# Stepwise editing of a nanobody against a DUF448 domain-containing protein

The target was the DUF448 domain-containing protein from Desulfobulbus, possibly represented by a single domain.

Target sequence: MKRGHVPLRTCRGCGSRRPQKELQRLVYRQGILVESEKGMGRAVYCCRSMMCWKRLQKNKKILKRAFRLQG

Starting nanobody, numbered sequentially rather than by an antibody scheme: QGQLVESGGGLVQPGGSLRLSCADAGSDFSDSIMAWYRQAPGKERELVARIFYDGDTDYADFVKGRFTISRDNAKSTLYLQMNSLKPEDTAMYYCARFSFSPRKIKLYWGQGTRVTVSA

Folding the sequences together gives this model.
Amino acid sequence: MKRGHVPLRTCRGCGSRRPQKELQRLVYRQGILVESEKGMGRAVYCCRSMMCWKRLQKNKKILKRAFRLQG
Amino acid sequence: QGQLVESGGGLVQPGGSLRLSCADAGSDFSDSIMAWYRQAPGKERELVARIFYDGDTDYADFVKGRFTISRDNAKSTLYLQMNSLKPEDTAMYYCARFSFSPRKIKLYWGQGTRVTVSA
């Protein structure tokens, strides 16, 4: 019997769809994205790649929409 | 591991200036996001300024052009030039480094340097 089905999520750095467990789950805390492997609430997902991480950290539009930020 | 060491804090009169430095012994300084945070007694730690790996900067609204964050990748050092200081800028100032890691994003804090703005 198969154990667990991991949903696909979109990496917000490169746009690829991957199993959620292969991605970093990031939440917005005190002006920055930090990793949160567990929990409920708003999050974005990112490949475990420096390039994707760098691209996401600079994507103001996605971050503002995902976390309902003003400014 | 104490890889971030702040310096340059002190006592200054309103309207004065200070330059904070943060020496980073870590090997990934150039690829990291660096930031200054501050915490006044009884308050939550708050972002003051951050500088990205490509040199782009963001500032908290309360900075209003008074502070300038910069980095020197050759020296692995982060700076905060603080001008036109006000009593409400009194706080412990912390250097922070946000580094990518395939397994876990790394967040490092310094010990802090105290800034007191008082007549």
């Amino acid at each position: 019997m198969k154990r667990g089905h991991v949903p696909l999520r979109t990496c917000r750095g490169c746009g690829s769809r991957r199993p959620q467990k292969e991605l970093q789950r990031l939440v917005y805390r005190q002006g920055i994205l930090v990793e949160s492997e567990k929990g409920m609430g708003r999050a974005v997902y990112c490949c475990r790649s420096m390039m994707c991480w760098k691209r996401l950290q600079k994507n103001k539009k996605i971050l503002k929409r995902a976390f309902r930020l003003q400014g | 591991q104490g890889q971030l060491v702040e310096s340059g804090g002190g006592l200054v009169q309103p309207g004065g200036s200070l330059r904070l430095s943060c020496a980073d012994a870590g090997s990934d300084f150039s690829d990291s996001i660096m930031a200054w945070y501050r915490q006044a007694p009884g308050k939550e730690r708050e972002l003051v300024a951050r500088i990205f790996y490509d040199g782009d900067t963001d500032y908290a609204d309360f900075v209003k052009g008074r502070f300038t964050i910069s980095r020197d990748n050759a020296k692995s050092t982060l700076y905060l030039q603080m001008n036109s200081l006000k009593p409400e800028d009194t706080a412990m100032y912390y250097c922070a480094r946000f580094s990518f890691s395939p397994r876990k994003i790394k967040l490092y804090w310094g010990q802090g340097t105290r800034v007191t703005v008082s007549a």

All structures and outcomes were computational predictions, and none was confirmed by experiment.

## Step 1

Changing binder isoleucine 105 to threonine in CDR3 was predicted to boost binding, and the variant became the parent sequence. Isoleucine had packed against target Gln24, Leu26 and Trp53. Threonine kept the Trp53 contact and a backbone hydrogen bond to target Glu35, and now hydrogen-bonded to Gln24. A small polar group probably suited this partly polar site.

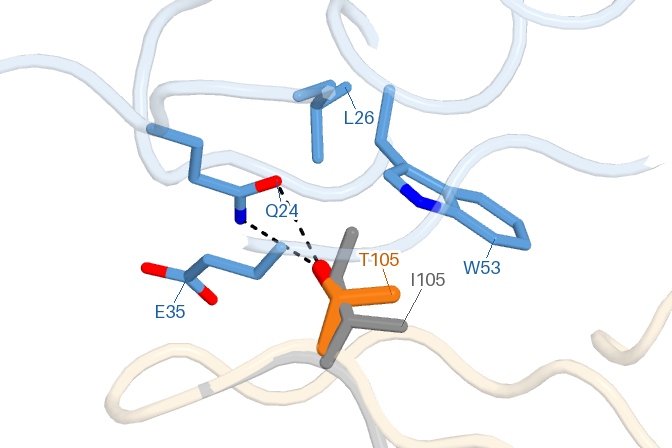
Isoleucine 105 to threonine (old side chain gray, new orange), with target Gln24, Leu26, Glu35 and Trp53 in blue. Here and below, any dashes link polar atoms that lie close in one sampled model; the discussion ignores those that don't recur across predictions.

## Step 2

Phenylalanine 98 to isoleucine, phenylalanine 100 to leucine and proline 102 to arginine together ranked far worse. Binder Phe98 had covered target Ile32, Leu33, Val34, Trp53 and Gln57, whereas isoleucine reached only Ile32. Binder Leu100 merely grazed the target, Arg102 found no stable partner, and the nanobody shifted.

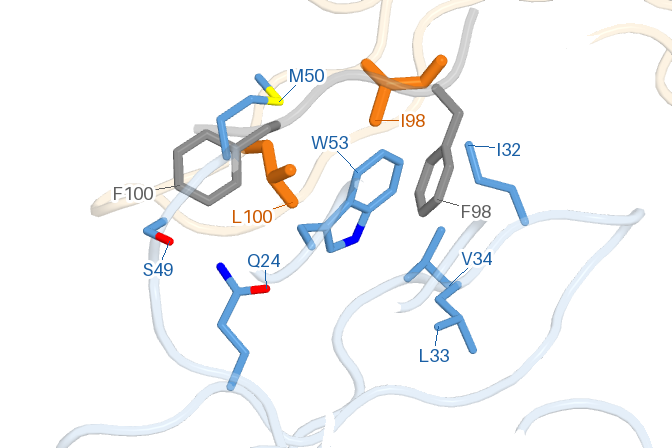
Phenylalanine 98 to isoleucine and phenylalanine 100 to leucine, near target Ile32, Met50 and Trp53.

## Step 3

With tyrosine 53 to leucine and phenylalanine 100 to isoleucine, the nanobody was much less likely to bind, by the model. Both rings had rested against target Trp53, and the variant could not be placed reliably.

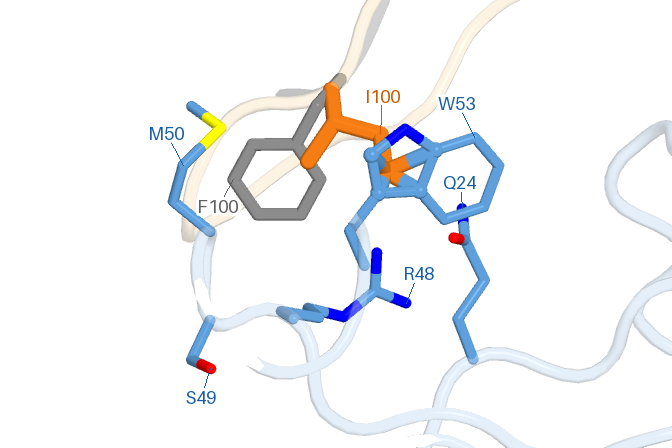
Phenylalanine 100 to isoleucine, near target Arg48, Met50 and Trp53.

## Step 4

Serine 99 to isoleucine and leucine 107 to methionine gave what was expected to be a weaker binder. Binder Leu107 had lain against target Ile32 and Val34, but methionine only brushed Val34. Binder Ile99 made no lasting contact, so reduced hydrophobic packing may have contributed.

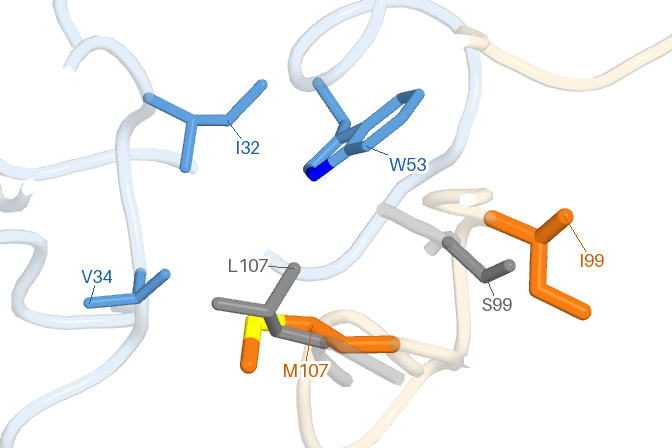
Serine 99 to isoleucine and leucine 107 to methionine, with target Ile32, Val34 and Trp53.

## Step 5

Aspartate 31 to leucine, phenylalanine 52 to serine and arginine 103 to tyrosine were predicted to diminish binding sharply. The edits removed a carboxylate paired with target Lys54 and a ring lying against target Gln57 and Lys58. No dependable binding arrangement emerged, and the individual effects remained unresolved.

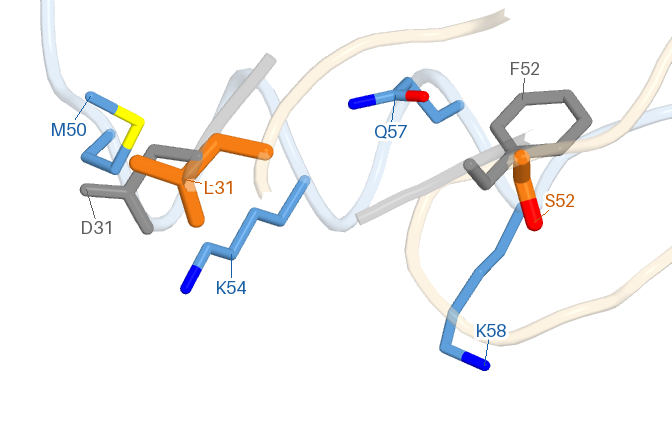
Aspartate 31 to leucine and phenylalanine 52 to serine, with target Met50, Lys54, Gln57 and Lys58.

## Step 6

Combining isoleucine 33 to glutamine, aspartate 56 to glutamate and leucine 107 to tyrosine ranked worse. Binder Tyr107 added hydrogen bonds to the target backbone from Leu33 to Glu35, and binder Glu56 preserved the salt bridge to target Lys58. However, binder Gln33 lost isoleucine's packing against target Trp53 and Gln57, perhaps outweighing the gains.

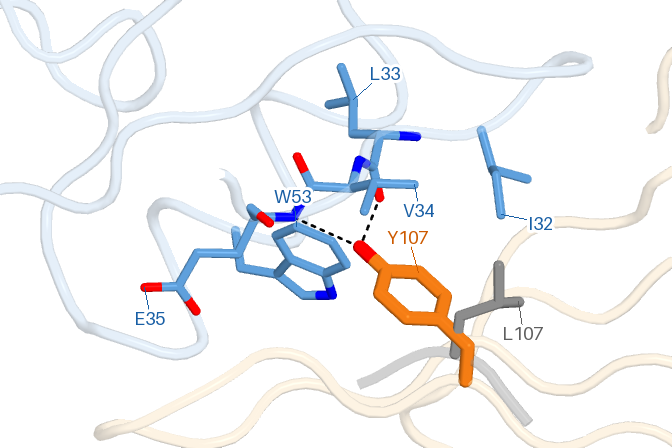
Leucine 107 to tyrosine, beside target Ile32, Leu33, Val34 and Glu35.

## Step 7

Phenylalanine 100 to leucine alone ranked far worse. The ring had touched target Gln24, Arg48, Ser49, Met50 and Trp53, and without it the nanobody's placement was uncertain. This parent sequence apparently depended on that broad contact.

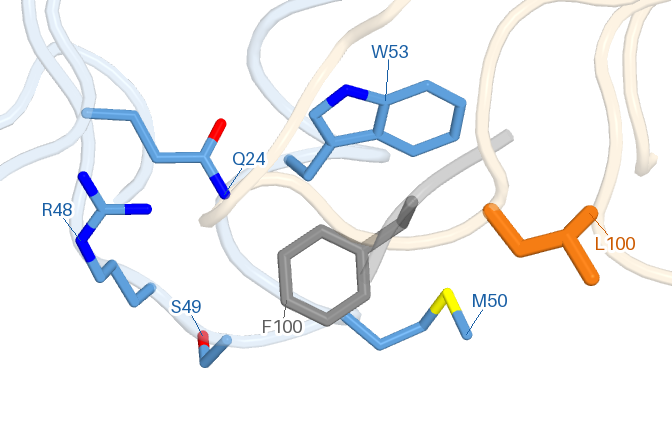
Phenylalanine 100 to leucine, overlaid on the earlier pose near target Gln24, Met50 and Trp53.

## Step 8

After tyrosine 53 to aspartate in CDR2, the nanobody was predicted to bind more weakly. Tyrosine had spanned target Trp53, Lys54 and Lys58. Aspartate reached only Lys54, forming a salt bridge while binder Asp31 lost its own to that lysine. The edit seemingly sacrificed packing merely to exchange one charge pair for another.

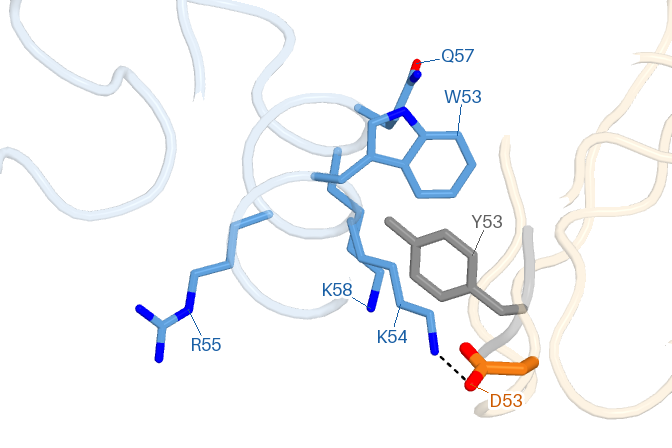
Tyrosine 53 to aspartate, facing target Trp53, Lys54 and Lys58.

## Step 9

Tyrosine 53 to asparagine with phenylalanine 98 to methionine made binding less likely, by the model. Each ring had contacted several residues. In the shifted complex, binder Asn53 touched only target Met50 and binder Met98 only target Trp53, suggesting poorer anchoring.

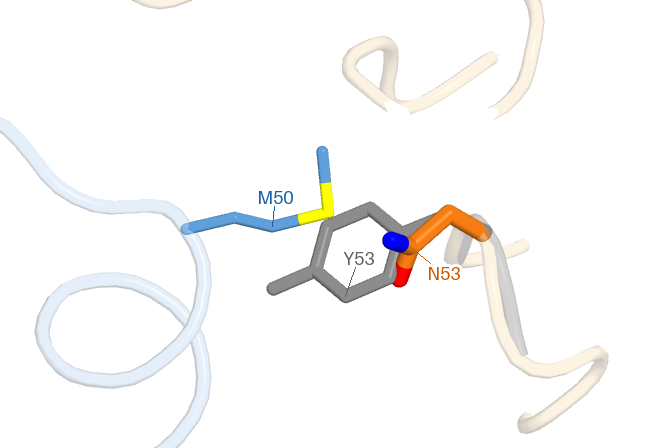
Tyrosine 53 to asparagine near target Met50, with the old binder overlaid on the new pose.

## Step 10

Phenylalanine 100 to arginine and proline 102 to arginine were predicted to diminish binding. Binder Arg100 retained packing against target Met50 and Trp53 and made polar bonds to target Gln24 and Glu35, while binder Arg102 lacked a consistent partner. The nanobody moved and its Asp31 lost contact with target Met50 and Lys54, possibly offsetting the new bonds.

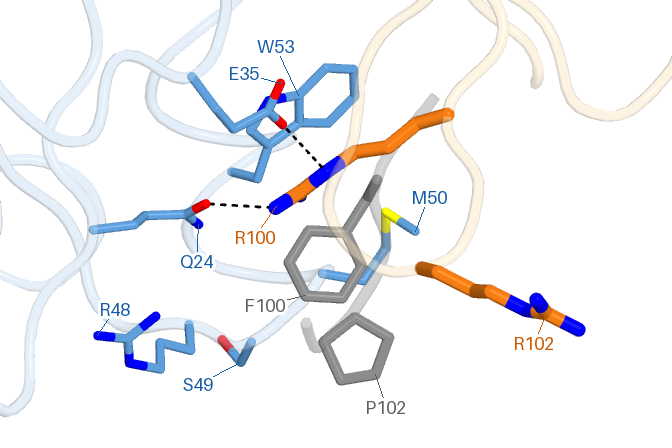
Phenylalanine 100 to arginine and proline 102 to arginine, near target Gln24, Glu35, Met50 and Trp53.

## Step 11

Arginine 50 to tyrosine, tyrosine 53 to methionine and aspartate 54 to glutamine were expected to yield a much weaker binder. These CDR2 residues had supplied hydrogen bonds to the backbones of target Gly31 and Lys54 and a salt bridge to target Lys58. The variant had no trustworthy pose from which to read new contacts.

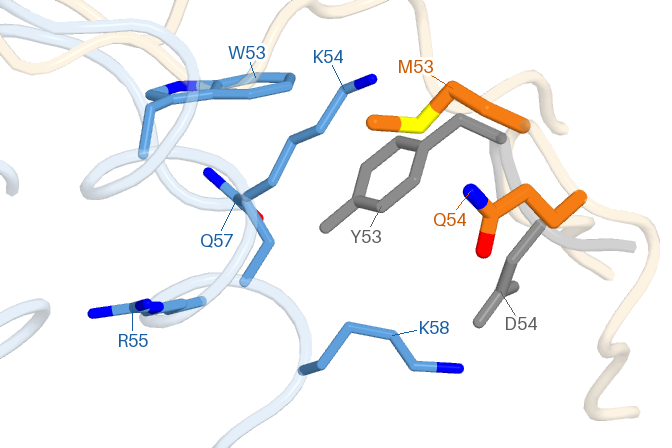
Tyrosine 53 to methionine and aspartate 54 to glutamine, overlaid on the earlier pose near target Lys54 and Lys58.

## Step 12

Phenylalanine 98 to aspartate plus arginine 103 to tryptophan ranked far worse. No convincing complex was obtained. A charge beside hydrophobic target Ile32 and Val34 could have been costly, as could disturbing binder Arg103, whose backbone had bonded to target Arg48.

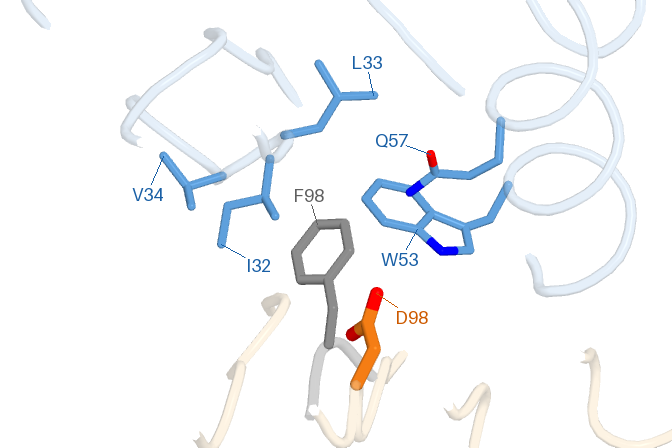
Phenylalanine 98 to aspartate, near target Ile32, Val34 and Trp53.

## Step 13

A variant carrying aspartate 31 to glutamine, tyrosine 53 to tryptophan and serine 99 to tyrosine was predicted to bind more weakly. Binder Gln31 lost the salt bridge to target Lys54, and neither it nor Tyr99 engaged the target consistently. Binder Trp53 packed only against that lysine. The decline could not be assigned to one edit.

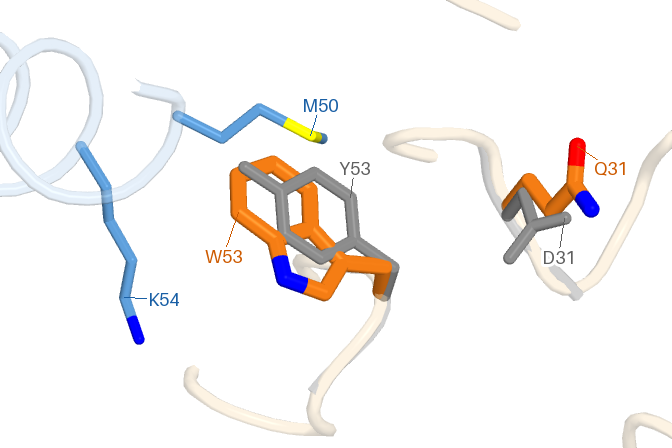
Tyrosine 53 to tryptophan and aspartate 31 to glutamine near target Met50 and Lys54, with the old binder overlaid on the new pose.

## Step 14

Isoleucine 33 to methionine in CDR1 ranked worse. The side chain left target Trp53 and Gln57 for target Ile32, and binder Tyr53 also lost contact with target Trp53. As step 6 had suggested, compact, branched isoleucine may have fitted better than a longer, flexible chain.

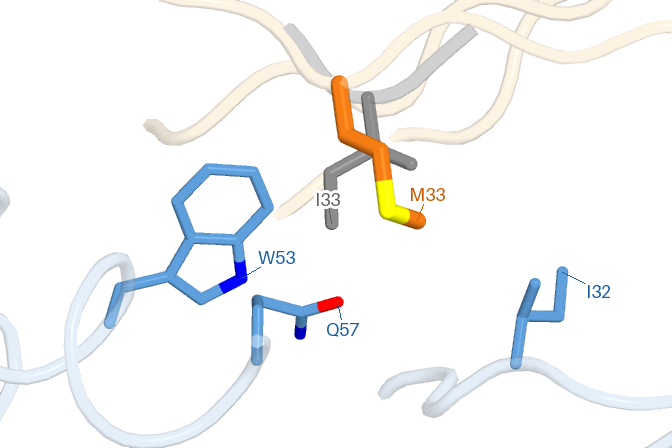
Isoleucine 33 to methionine, with target Ile32, Trp53 and Gln57.

## Step 15

Tyrosine 53 to tryptophan and phenylalanine 98 to asparagine were expected to produce a stronger binder, and both entered the parent sequence. The larger ring at position 53 covered target Trp53, Lys54 and Lys58 and additionally reached Gln57. Binder Asn98 packed less widely than phenylalanine but kept target Ile32 and hydrogen-bonded to the backbone of target Leu33. Either edit could have helped, although tryptophan's narrower contact in step 13 suggested that context mattered.

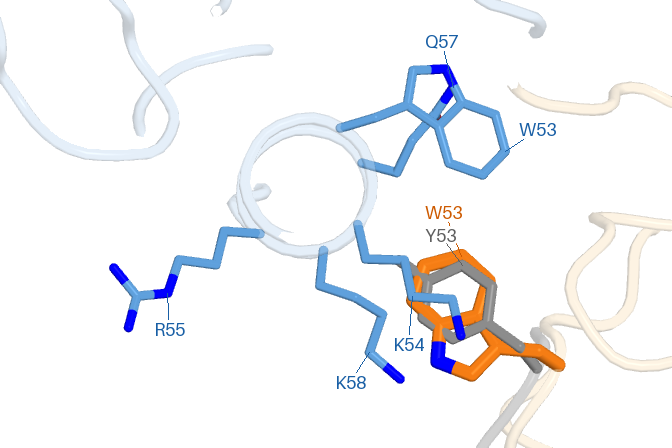
Tyrosine 53 to tryptophan, facing target Trp53, Lys54, Gln57 and Lys58.

## Step 16

Phenylalanine 52 to leucine left predicted binding essentially unchanged and was not retained. Leucine still packed against target Lys58 but no longer against Gln57, and binder Arg50 lost its hydrogen bond to target Gly31. Those contacts appeared dispensable here.

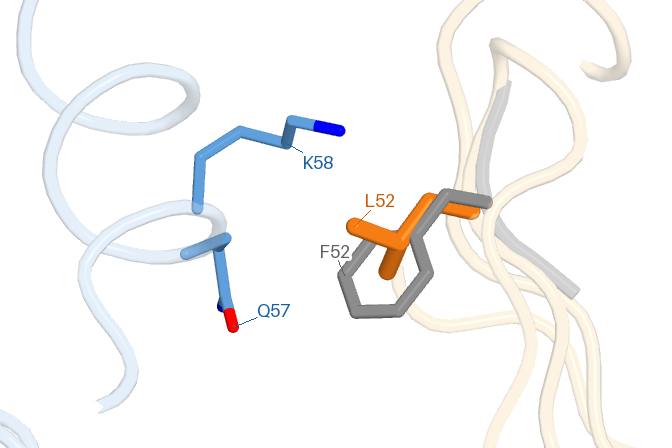
Phenylalanine 52 to leucine, beside target Gln57 and Lys58.

## Step 17

With phenylalanine 100 to leucine, arginine 103 to glycine and lysine 104 to arginine, the nanobody was predicted to bind more tightly and became the parent sequence. Binder Lys104 had simply rested against target Glu35, whereas arginine formed salt bridges to both Glu35 and Glu37, despite the like charge of nearby target Arg48. Binder Gly103 kept the backbone bond to Arg48, and binder Leu100 packed against target Ser49, Met50 and Trp53. Because leucine alone had ranked far worse in step 7, the accompanying edits or those from step 15 probably made it acceptable.

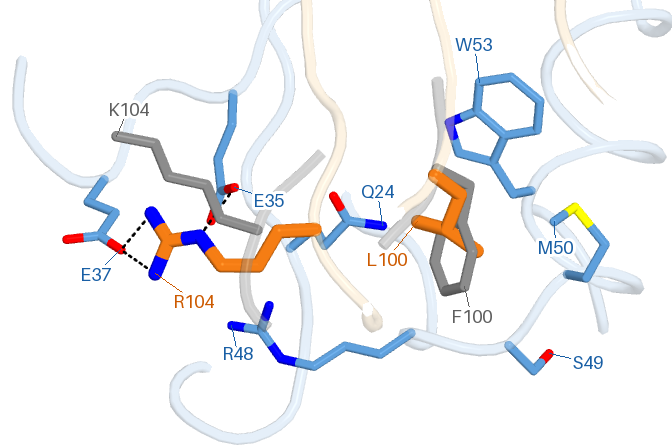
Phenylalanine 100 to leucine and lysine 104 to arginine, near target Glu35, Glu37, Met50 and Trp53.

## Step 18

Asparagine 98 to leucine and serine 99 to tyrosine were predicted to diminish binding greatly. Leucine still touched target Ile32 but lost asparagine's hydrogen bonds to target Leu33 and Gln57, and binder Tyr99 found no stable partner. The nanobody shifted to contact target Leu63 and Phe67. Missing polar anchors or added bulk could have been responsible.

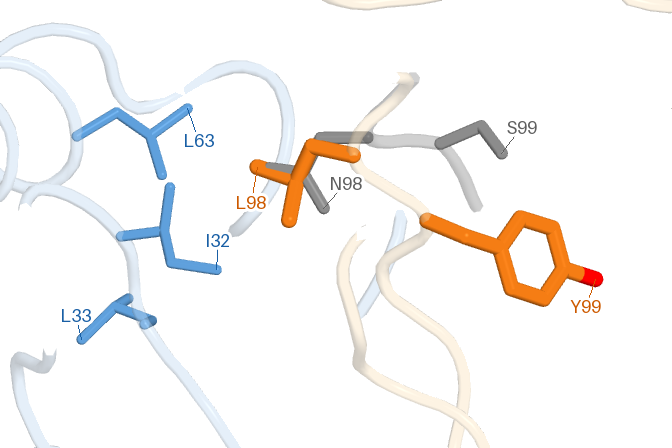
Asparagine 98 to leucine and serine 99 to tyrosine with target Ile32, Leu33 and Leu63, the old binder overlaid on the new pose.

## Final design and target preferences

The best design carried the edits from steps 1, 15 and 17. It ranked far better than the starting nanobody, and its interface was predicted with confidence.

Final sequence: QGQLVESGGGLVQPGGSLRLSCADAGSDFSDSIMAWYRQAPGKERELVARIFWDGDTDYADFVKGRFTISRDNAKSTLYLQMNSLKPEDTAMYYCARNSLSPGRTKLYWGQGTRVTVSA

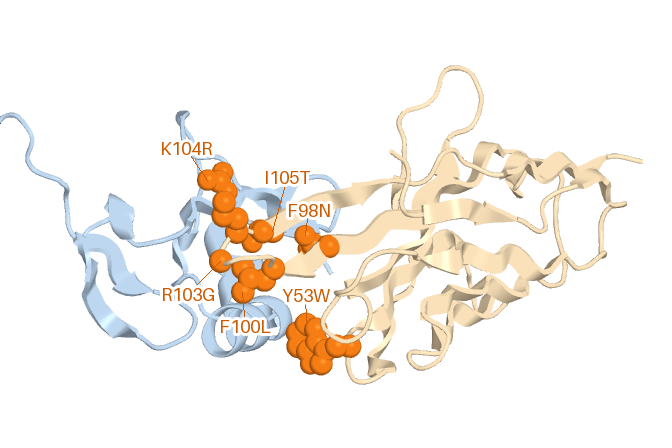
The final complex, with the target pale blue, the binder pale orange and side chains differing from the start as orange spheres.

The predictions favored hydrophobic packing around target Trp53, supplied by binder Ile33, a large aromatic residue at position 53, and phenylalanine or, in the final context only, leucine at position 100. Complementary charges surrounded this patch: binder Asp31 paired with target Lys54, binder Asp54 and Asp56 with target Lys58, and binder Arg104 with target Glu35 and Glu37. Along the target's strands, the favored design used the small hydrogen-bonding residues Asn98 and Thr105 together with hydrophobic Leu107. Of the retained edits, only threonine's benefit was isolated.

The predictions disfavored longer flexible chains at binder position 33 and nonaromatic residues at position 53. Variants that replaced binder Asp31 or Pro102, enlarged Ser99, or put an aliphatic or acidic residue at position 98 also ranked worse, although these edits always came with others. Extra polar bonds were generally not favored when they came with lost packing against target Met50, Trp53 or Lys54.